# Tuning a minibinder against a DUF3861 family protein

The target, a DUF3861 family protein from Gammaproteobacteria: MIPKIRKDKCYRVTIEEITPEQEVAQTLAFEFQDREDVFNIVNNLKQKSGLEPEVATRVGVALRLLGPVMMANRKHELFADFMPHFKTFMQNLKSKVKGK

The starting binder, a 68-residue minibinder: SVEDNVDEDPGGNPDVAFVYEWYLLLAVIIIAARGDENEEENRDILEEFKAEARELADRILAEEAAEQ

The site was a largely helical surface with a hydrophobic middle, formed by target residues including Ile41, Leu63, Met71, Phe86 and Met90. Charged target residues lined the edges: Arg74 and Lys75 in one patch, Lys87, Lys94 and Lys98 along a helix, and Arg6, Arg35 and Glu36 in loops. The binder laid helix 1 across the middle, while helix 2 ran alongside and reached the loops.

Each design below made one edit to the running best, which was initially the starting binder. Every gain, loss and tie in binding is a computational estimate rather than a measurement, as is every structure.

## The binder's loop and helix 1

D4Y left the binder with about the same predicted affinity, and the edit was not kept. The binder's Asp4, in the loop before helix 1, had formed a salt bridge with the target's Lys98. Tyrosine found no lasting partner, and the bridge from binder Glu63 to target Arg74 also disappeared. Exposed salt bridges compete with water, which may explain why these losses mattered so little.

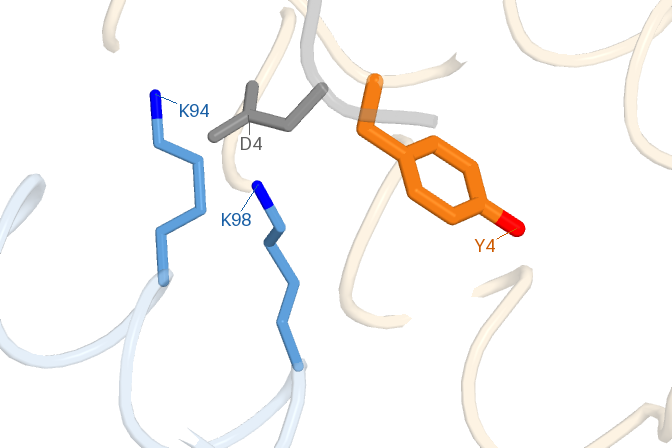
D4Y near target Lys94 and Lys98, with the old side chain in gray, the new one in orange and target residues in blue. These views use one predicted model apiece and draw its polar contacts as dashes; the text counts only contacts that most of the models share.

Consider L26F. Relative to the running best, predicted affinity rose sharply, and this design took its place. In helix 1, the binder's Leu26 had rested against the target's charged Glu36. Phenylalanine instead reached target Ile41, Leu63 and Arg64, while binder Ile30 also met target Ile41 and binder Leu24 met target Lys94. The larger ring probably covered a hydrophobic patch that leucine had left unfilled.

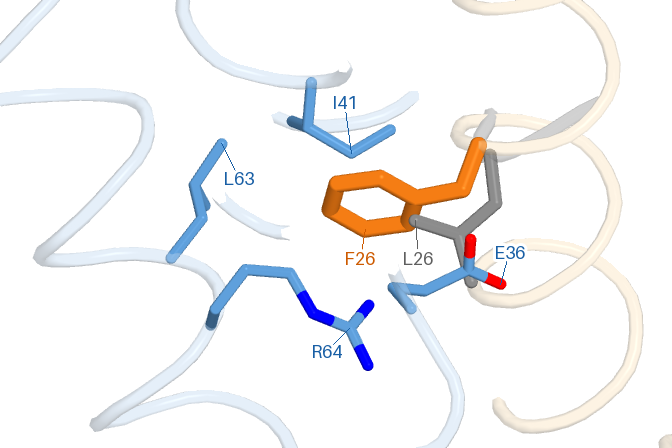
L26F with target Glu36, Ile41, Leu63 and Arg64.

Against the running best, now carrying Phe26, E21H was predicted to bind worse and was dropped. Histidine preserved the contacts that the binder's Glu21 had made with target Lys87 and Gln91, but lost its salt bridge to target Lys94. The binder's Glu8 paired with that lysine instead, apparently without making up the difference. A mostly neutral histidine seemed a poor substitute for an acid among these lysines.

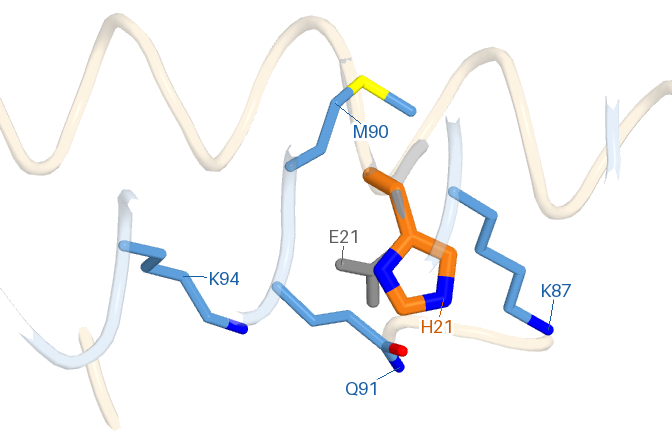
E21H with target Lys87, Met90, Gln91 and Lys94.

## Helix 2 and the target's basic loops

Predicted binding by the E64Y variant trailed that of the running best. The binder's Glu64, late in helix 2, had only grazed target Arg74 and Lys75, whereas tyrosine settled against that lysine. Closer contact was therefore not enough. Opposite charges attract without touching, so the glutamate may have contributed simply by lying near this basic patch.

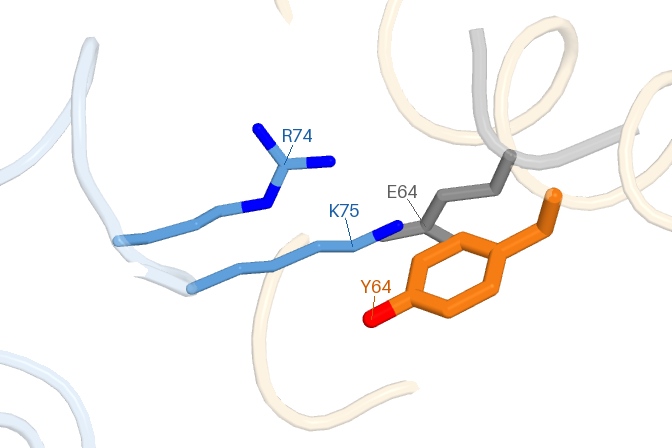
E64Y beside target Arg74 and Lys75.

With E64G at the same position, computed affinity also decreased, and the binder kept Glu64. Glycine made no persistent contact with the target, and the other contacts were unchanged. Both tyrosine and glycine remove a negative charge and favor helices less than glutamate does. Either property could explain why such different replacements both fell short.

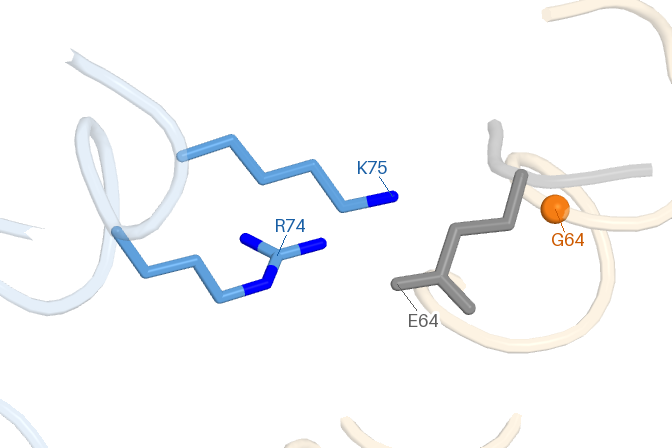
E64G beside target Arg74 and Lys75.

E48Q gave an equally good binder in the prediction, so the running best stood. Earlier in helix 2, the binder's Glu48 had leaned on target Arg6. Glutamine held that contact, reached target Ile2 and hydrogen-bonded to the backbone of target Pro3. These additions brought no clear benefit, perhaps because pinning down the end of a chain has its own cost.

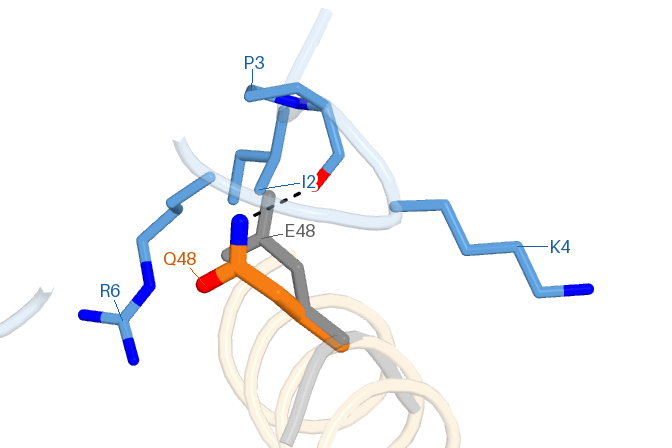
E48Q with target Ile2, Pro3, Lys4 and Arg6.

Next came E63F, which lowered the expected affinity relative to the running best and was set aside. The binder's Glu63 had formed a salt bridge with target Arg74, and phenylalanine found no stable contact in its place. Binder Glu21 and Leu24 also lost contact with target Lys87 and Lys94, respectively. Since the same bridge had vanished harmlessly with D4Y, the cost may have come from losing the charge itself or exposing a greasy ring.

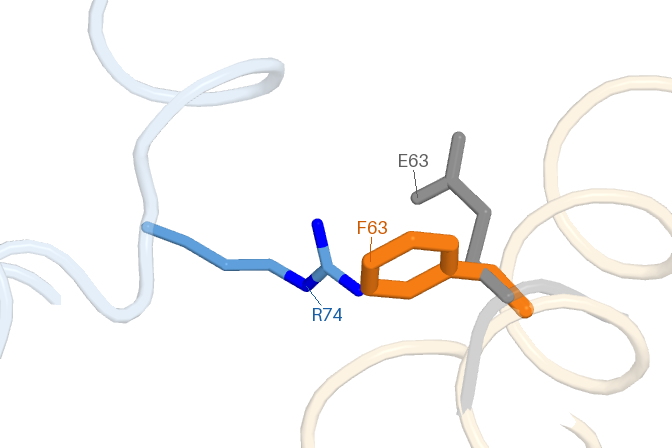
E63F beside target Arg74.

## Helix 1 at the target's Ile41 patch

Relative to the running best, I30L was predicted to bind about the same and was not adopted. The binder's Ile30 had sat against target Ile41, while leucine only brushed target Glu36, Asn40 and Asn44. Giving up that hydrophobic contact had no evident cost, suggesting that it was a minor part of the patch.

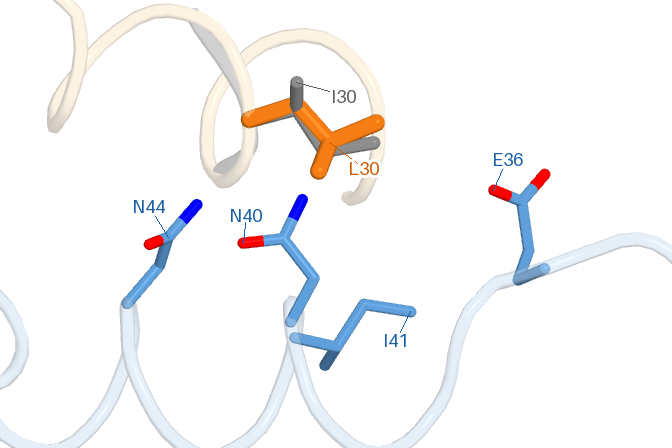
I30L with target Glu36, Asn40, Ile41 and Asn44.

Modelled binding by the F26M variant fell below that of the running best, so the binder retained Phe26. Methionine still touched target Arg64 but no longer reached target Ile41 or Leu63. The binder's Ile29 and Trp22 picked up those respective partners without rescuing the design. With leucine and methionine both behind phenylalanine, the position seemed to need the breadth of a ring as well as hydrophobicity.

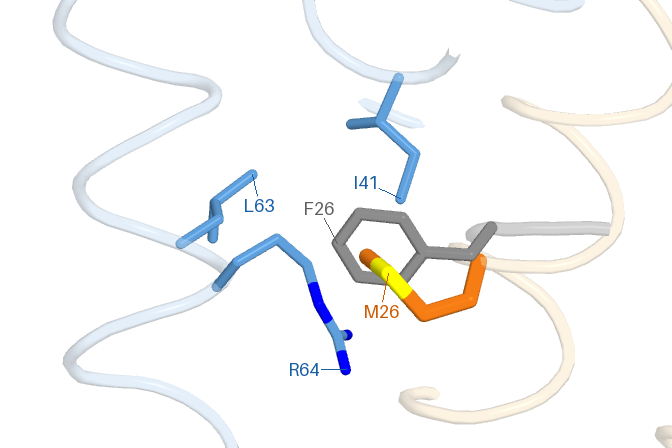
F26M with target Ile41, Leu63 and Arg64.

## Around the target's Glu36, Met71 and Arg6

With F49R on the binder, predicted affinity increased, and this became the running best. In helix 2, the binder's Phe49 had lain against target Arg6 and Glu36, a nonpolar ring among charges. Arginine formed a salt bridge with that glutamate, although it also brought a positive charge close to target Arg6. The binder's Glu52, meanwhile, no longer crowded the like-charged target Glu36. A polar side chain probably suited these surroundings better.

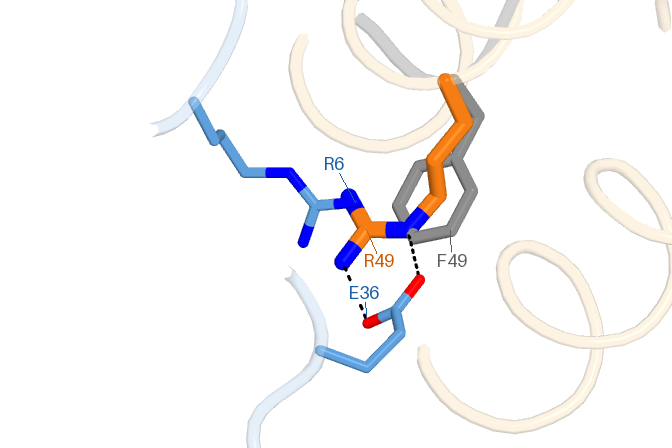
F49R with target Arg6 and Glu36.

F18I made for a stronger binder in the prediction and was carried forward with L26F/F49R. In helix 1, the binder's Phe18 had contacted target Met71, Met83, Phe86, Lys87 and Met90. Of these, the smaller isoleucine kept only Met71, Met83 and Lys87, so the contacts did not explain the gain. One possibility is that the ring had been too bulky for the helix to sit comfortably.

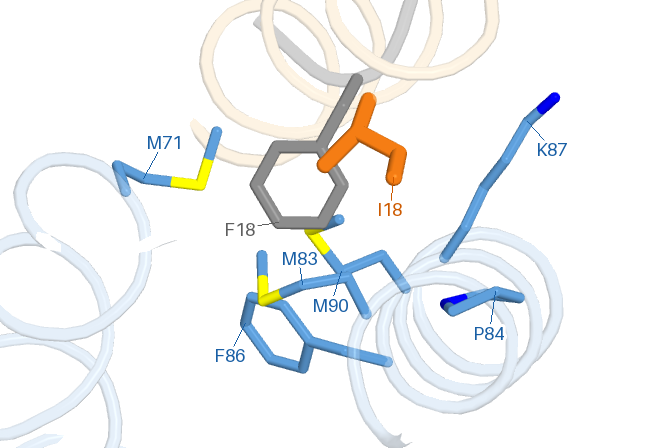
F18I with target Met71, Met83, Pro84, Phe86, Lys87 and Met90.

Consider R49H. Computed affinity was neither raised nor lowered appreciably against the new running best, and the binder kept Arg49. Histidine replaced the salt bridge to target Glu36 with hydrogen bonds to both that residue and target Arg6, avoiding the clash of positive charges. The tie suggested that polar pairing here could work without a full charge.

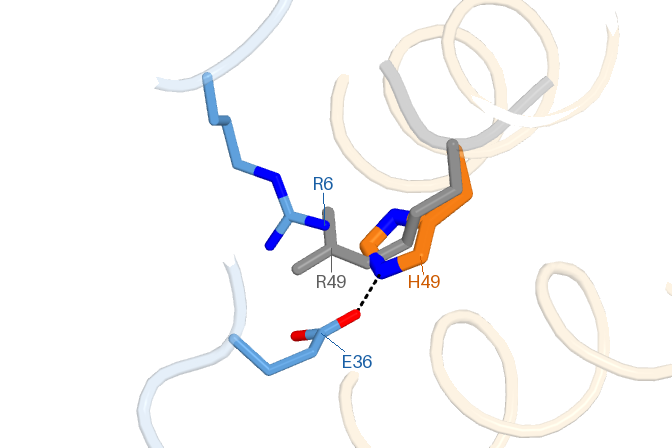
R49H with target Arg6 and Glu36.

E48S was expected to bind about as well as the running best and was not retained. Where the binder's Glu48 had rested on target Arg6, the short serine only skimmed target Pro3, Lys4 and Arg6. Binder Glu52 also lost its salt bridge to target Arg35. As glutamine had added contacts and serine had loosened them, both without clear effect, binder position 48 appeared tolerant.

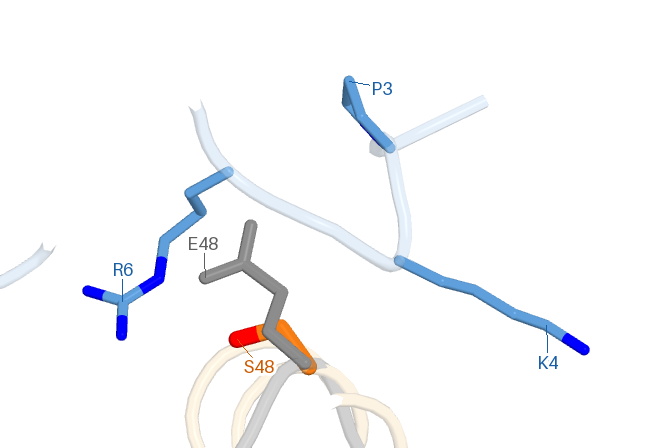
E48S with target Pro3, Lys4 and Arg6.

## The charged rim

Predicted binding by the L24R variant lagged behind the running best, and the edit was discarded. In helix 1, the binder's Leu24 had lain against target Lys94, whose long carbon chain offers a nonpolar surface. Arginine hardly touched it, and binder Trp22 and Ile30 lost contact with target Leu63 and Ile41, respectively, though other contacts formed. Placing a positive charge beside a lysine was a likely part of the cost.

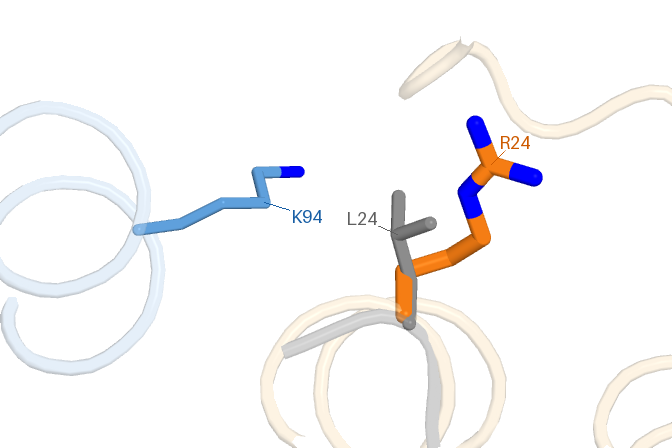
L24R beside target Lys94.

With E52I on the binder, modelled affinity roughly matched the running best, which stayed in place. The binder's Glu52 had touched target Ile5, formed salt bridges with target Arg6 and Arg35, and hydrogen-bonded to the backbone of that Arg6. Isoleucine kept only a glancing contact with target Arg35. The polar network may have earned little more than the cost of stripping water from it, or new contacts from binder Ile29 to target Ile41 and Asn44 may have compensated.

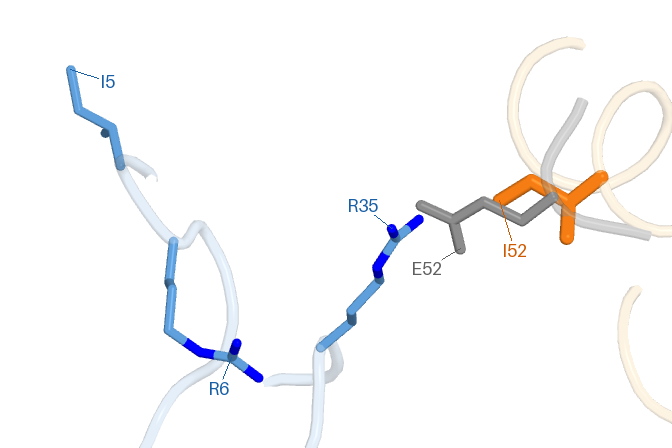
E52I with target Ile5, Arg6 and Arg35.

I60F left predicted binding essentially unchanged and was not carried forward. In helix 2, the binder's Ile60 had contacted target Arg74, and phenylalanine extended that reach to target Met71. Elsewhere, the bridge from binder Glu52 to target Arg35 was lost. There seemed to be room for a ring at this edge, but no net reward.

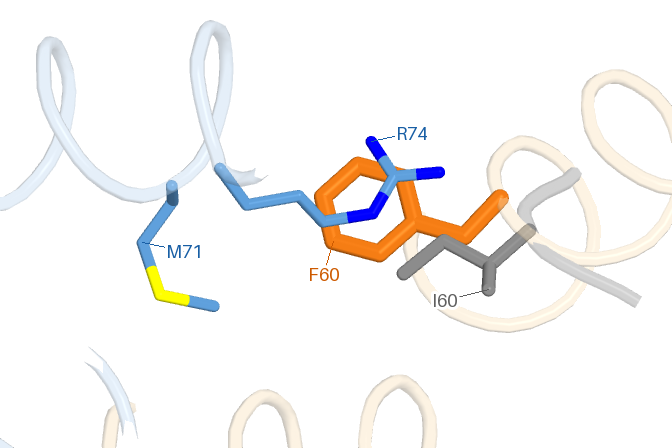
I60F with target Met71 and Arg74.

Then came A51D, which neither raised nor lowered the expected affinity enough to change the running best. The binder's Ala51 had nestled against target Pro3, while aspartate made only faint contact with target Pro3, Lys4 and Ile5. The new acid formed no salt bridge with that lysine, which may be why the added charge brought no benefit.

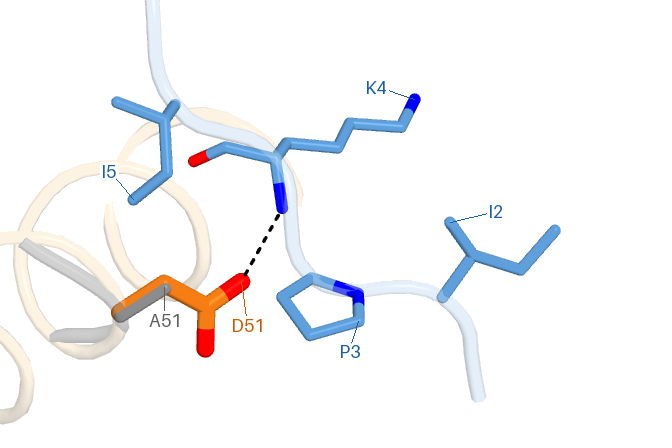
A51D with target Ile2, Pro3, Lys4 and Ile5.

## Helix 1 between the target's Met71 and Lys94

Relative to the running best, V19W was predicted to bind far worse and was rejected. Both the binder's Val19 and the tryptophan touched target Met71, but contacts shifted along helix 1. Binder Asp15 lost its salt bridge to target Lys75, and binder Trp22 and Ile30 parted from target Leu63 and Ile41, respectively. New backbone hydrogen bonds linked binder Ile29 and Ile30 to target Asn44. The bulky indole may have pushed the helix into a poorer position.

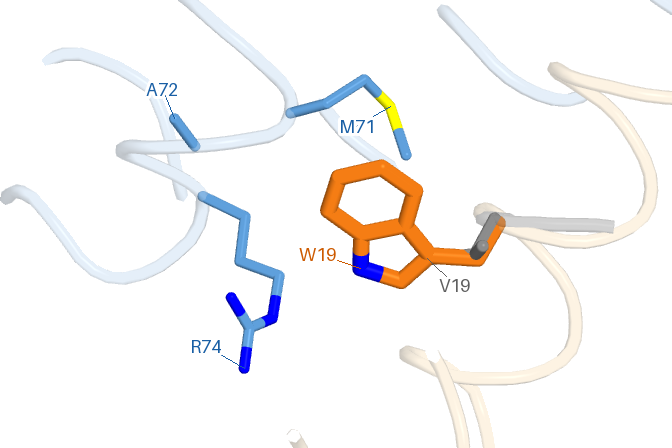
V19W with target Met71, Ala72 and Arg74.

Computed binding by the E21R variant trailed that of the running best, so the binder kept Glu21. Arginine maintained contact with target Lys87, Met90 and Gln91 and added a hydrogen bond to that lysine's backbone. However, it put a positive charge next to the same lysine and gave up the salt bridge to target Lys94. Together with E21H, this pointed to negative charge as the useful feature here.

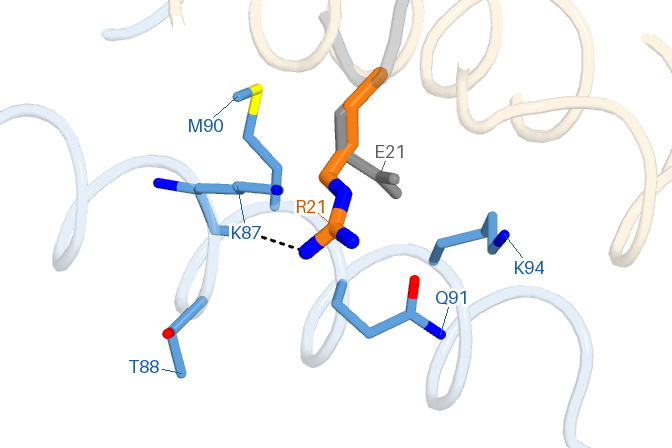
E21R with target Lys87, Thr88, Met90, Gln91 and Lys94.

## The whole interface

The best design overall carried F18I/L26F/F49R. It was predicted to bind far better than the starting binder, and its interface was modelled with confidence.

Its sequence: SVEDNVDEDPGGNPDVAIVYEWYLLFAVIIIAARGDENEEENRDILEERKAEARELADRILAEEAAEQ

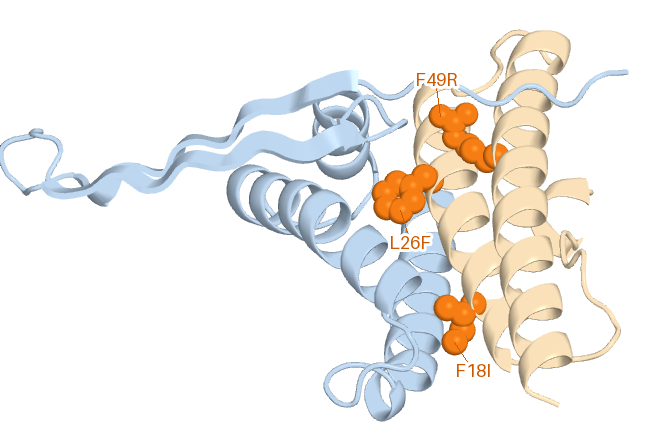
The final complex, with the target in pale blue, the binder in pale orange and the side chains changed by F18I/L26F/F49R as orange spheres.

The predictions favored a binder with a closely fitted hydrophobic face on helix 1. The largest gain came from phenylalanine at binder position 26, against target Ile41, Leu63 and Arg64. Near target Met71, smaller branched side chains did better: isoleucine over phenylalanine at binder position 18, and valine far ahead of tryptophan at 19. The binder's Trp22, Leu25 and Ile29 completed this face, although no edit tested them.

Around that core, the predictions favored matching the target's local chemistry. This meant glutamate at binder position 21 for target Lys94, with leucine at binder position 24 against the same lysine. It also meant glutamates at binder positions 63 and 64 near target Arg74 and Lys75, and arginine or histidine at binder position 49 facing target Glu36. Binder positions 4, 30, 48, 51, 52 and 60 tolerated the replacements tried, even when their contacts changed considerably.

The binder changes to avoid, by these predictions, were removing the ring at 26, adding a bulky one at 19, placing a positive charge at 21 or 24, and giving up the acids at 21, 63 or 64.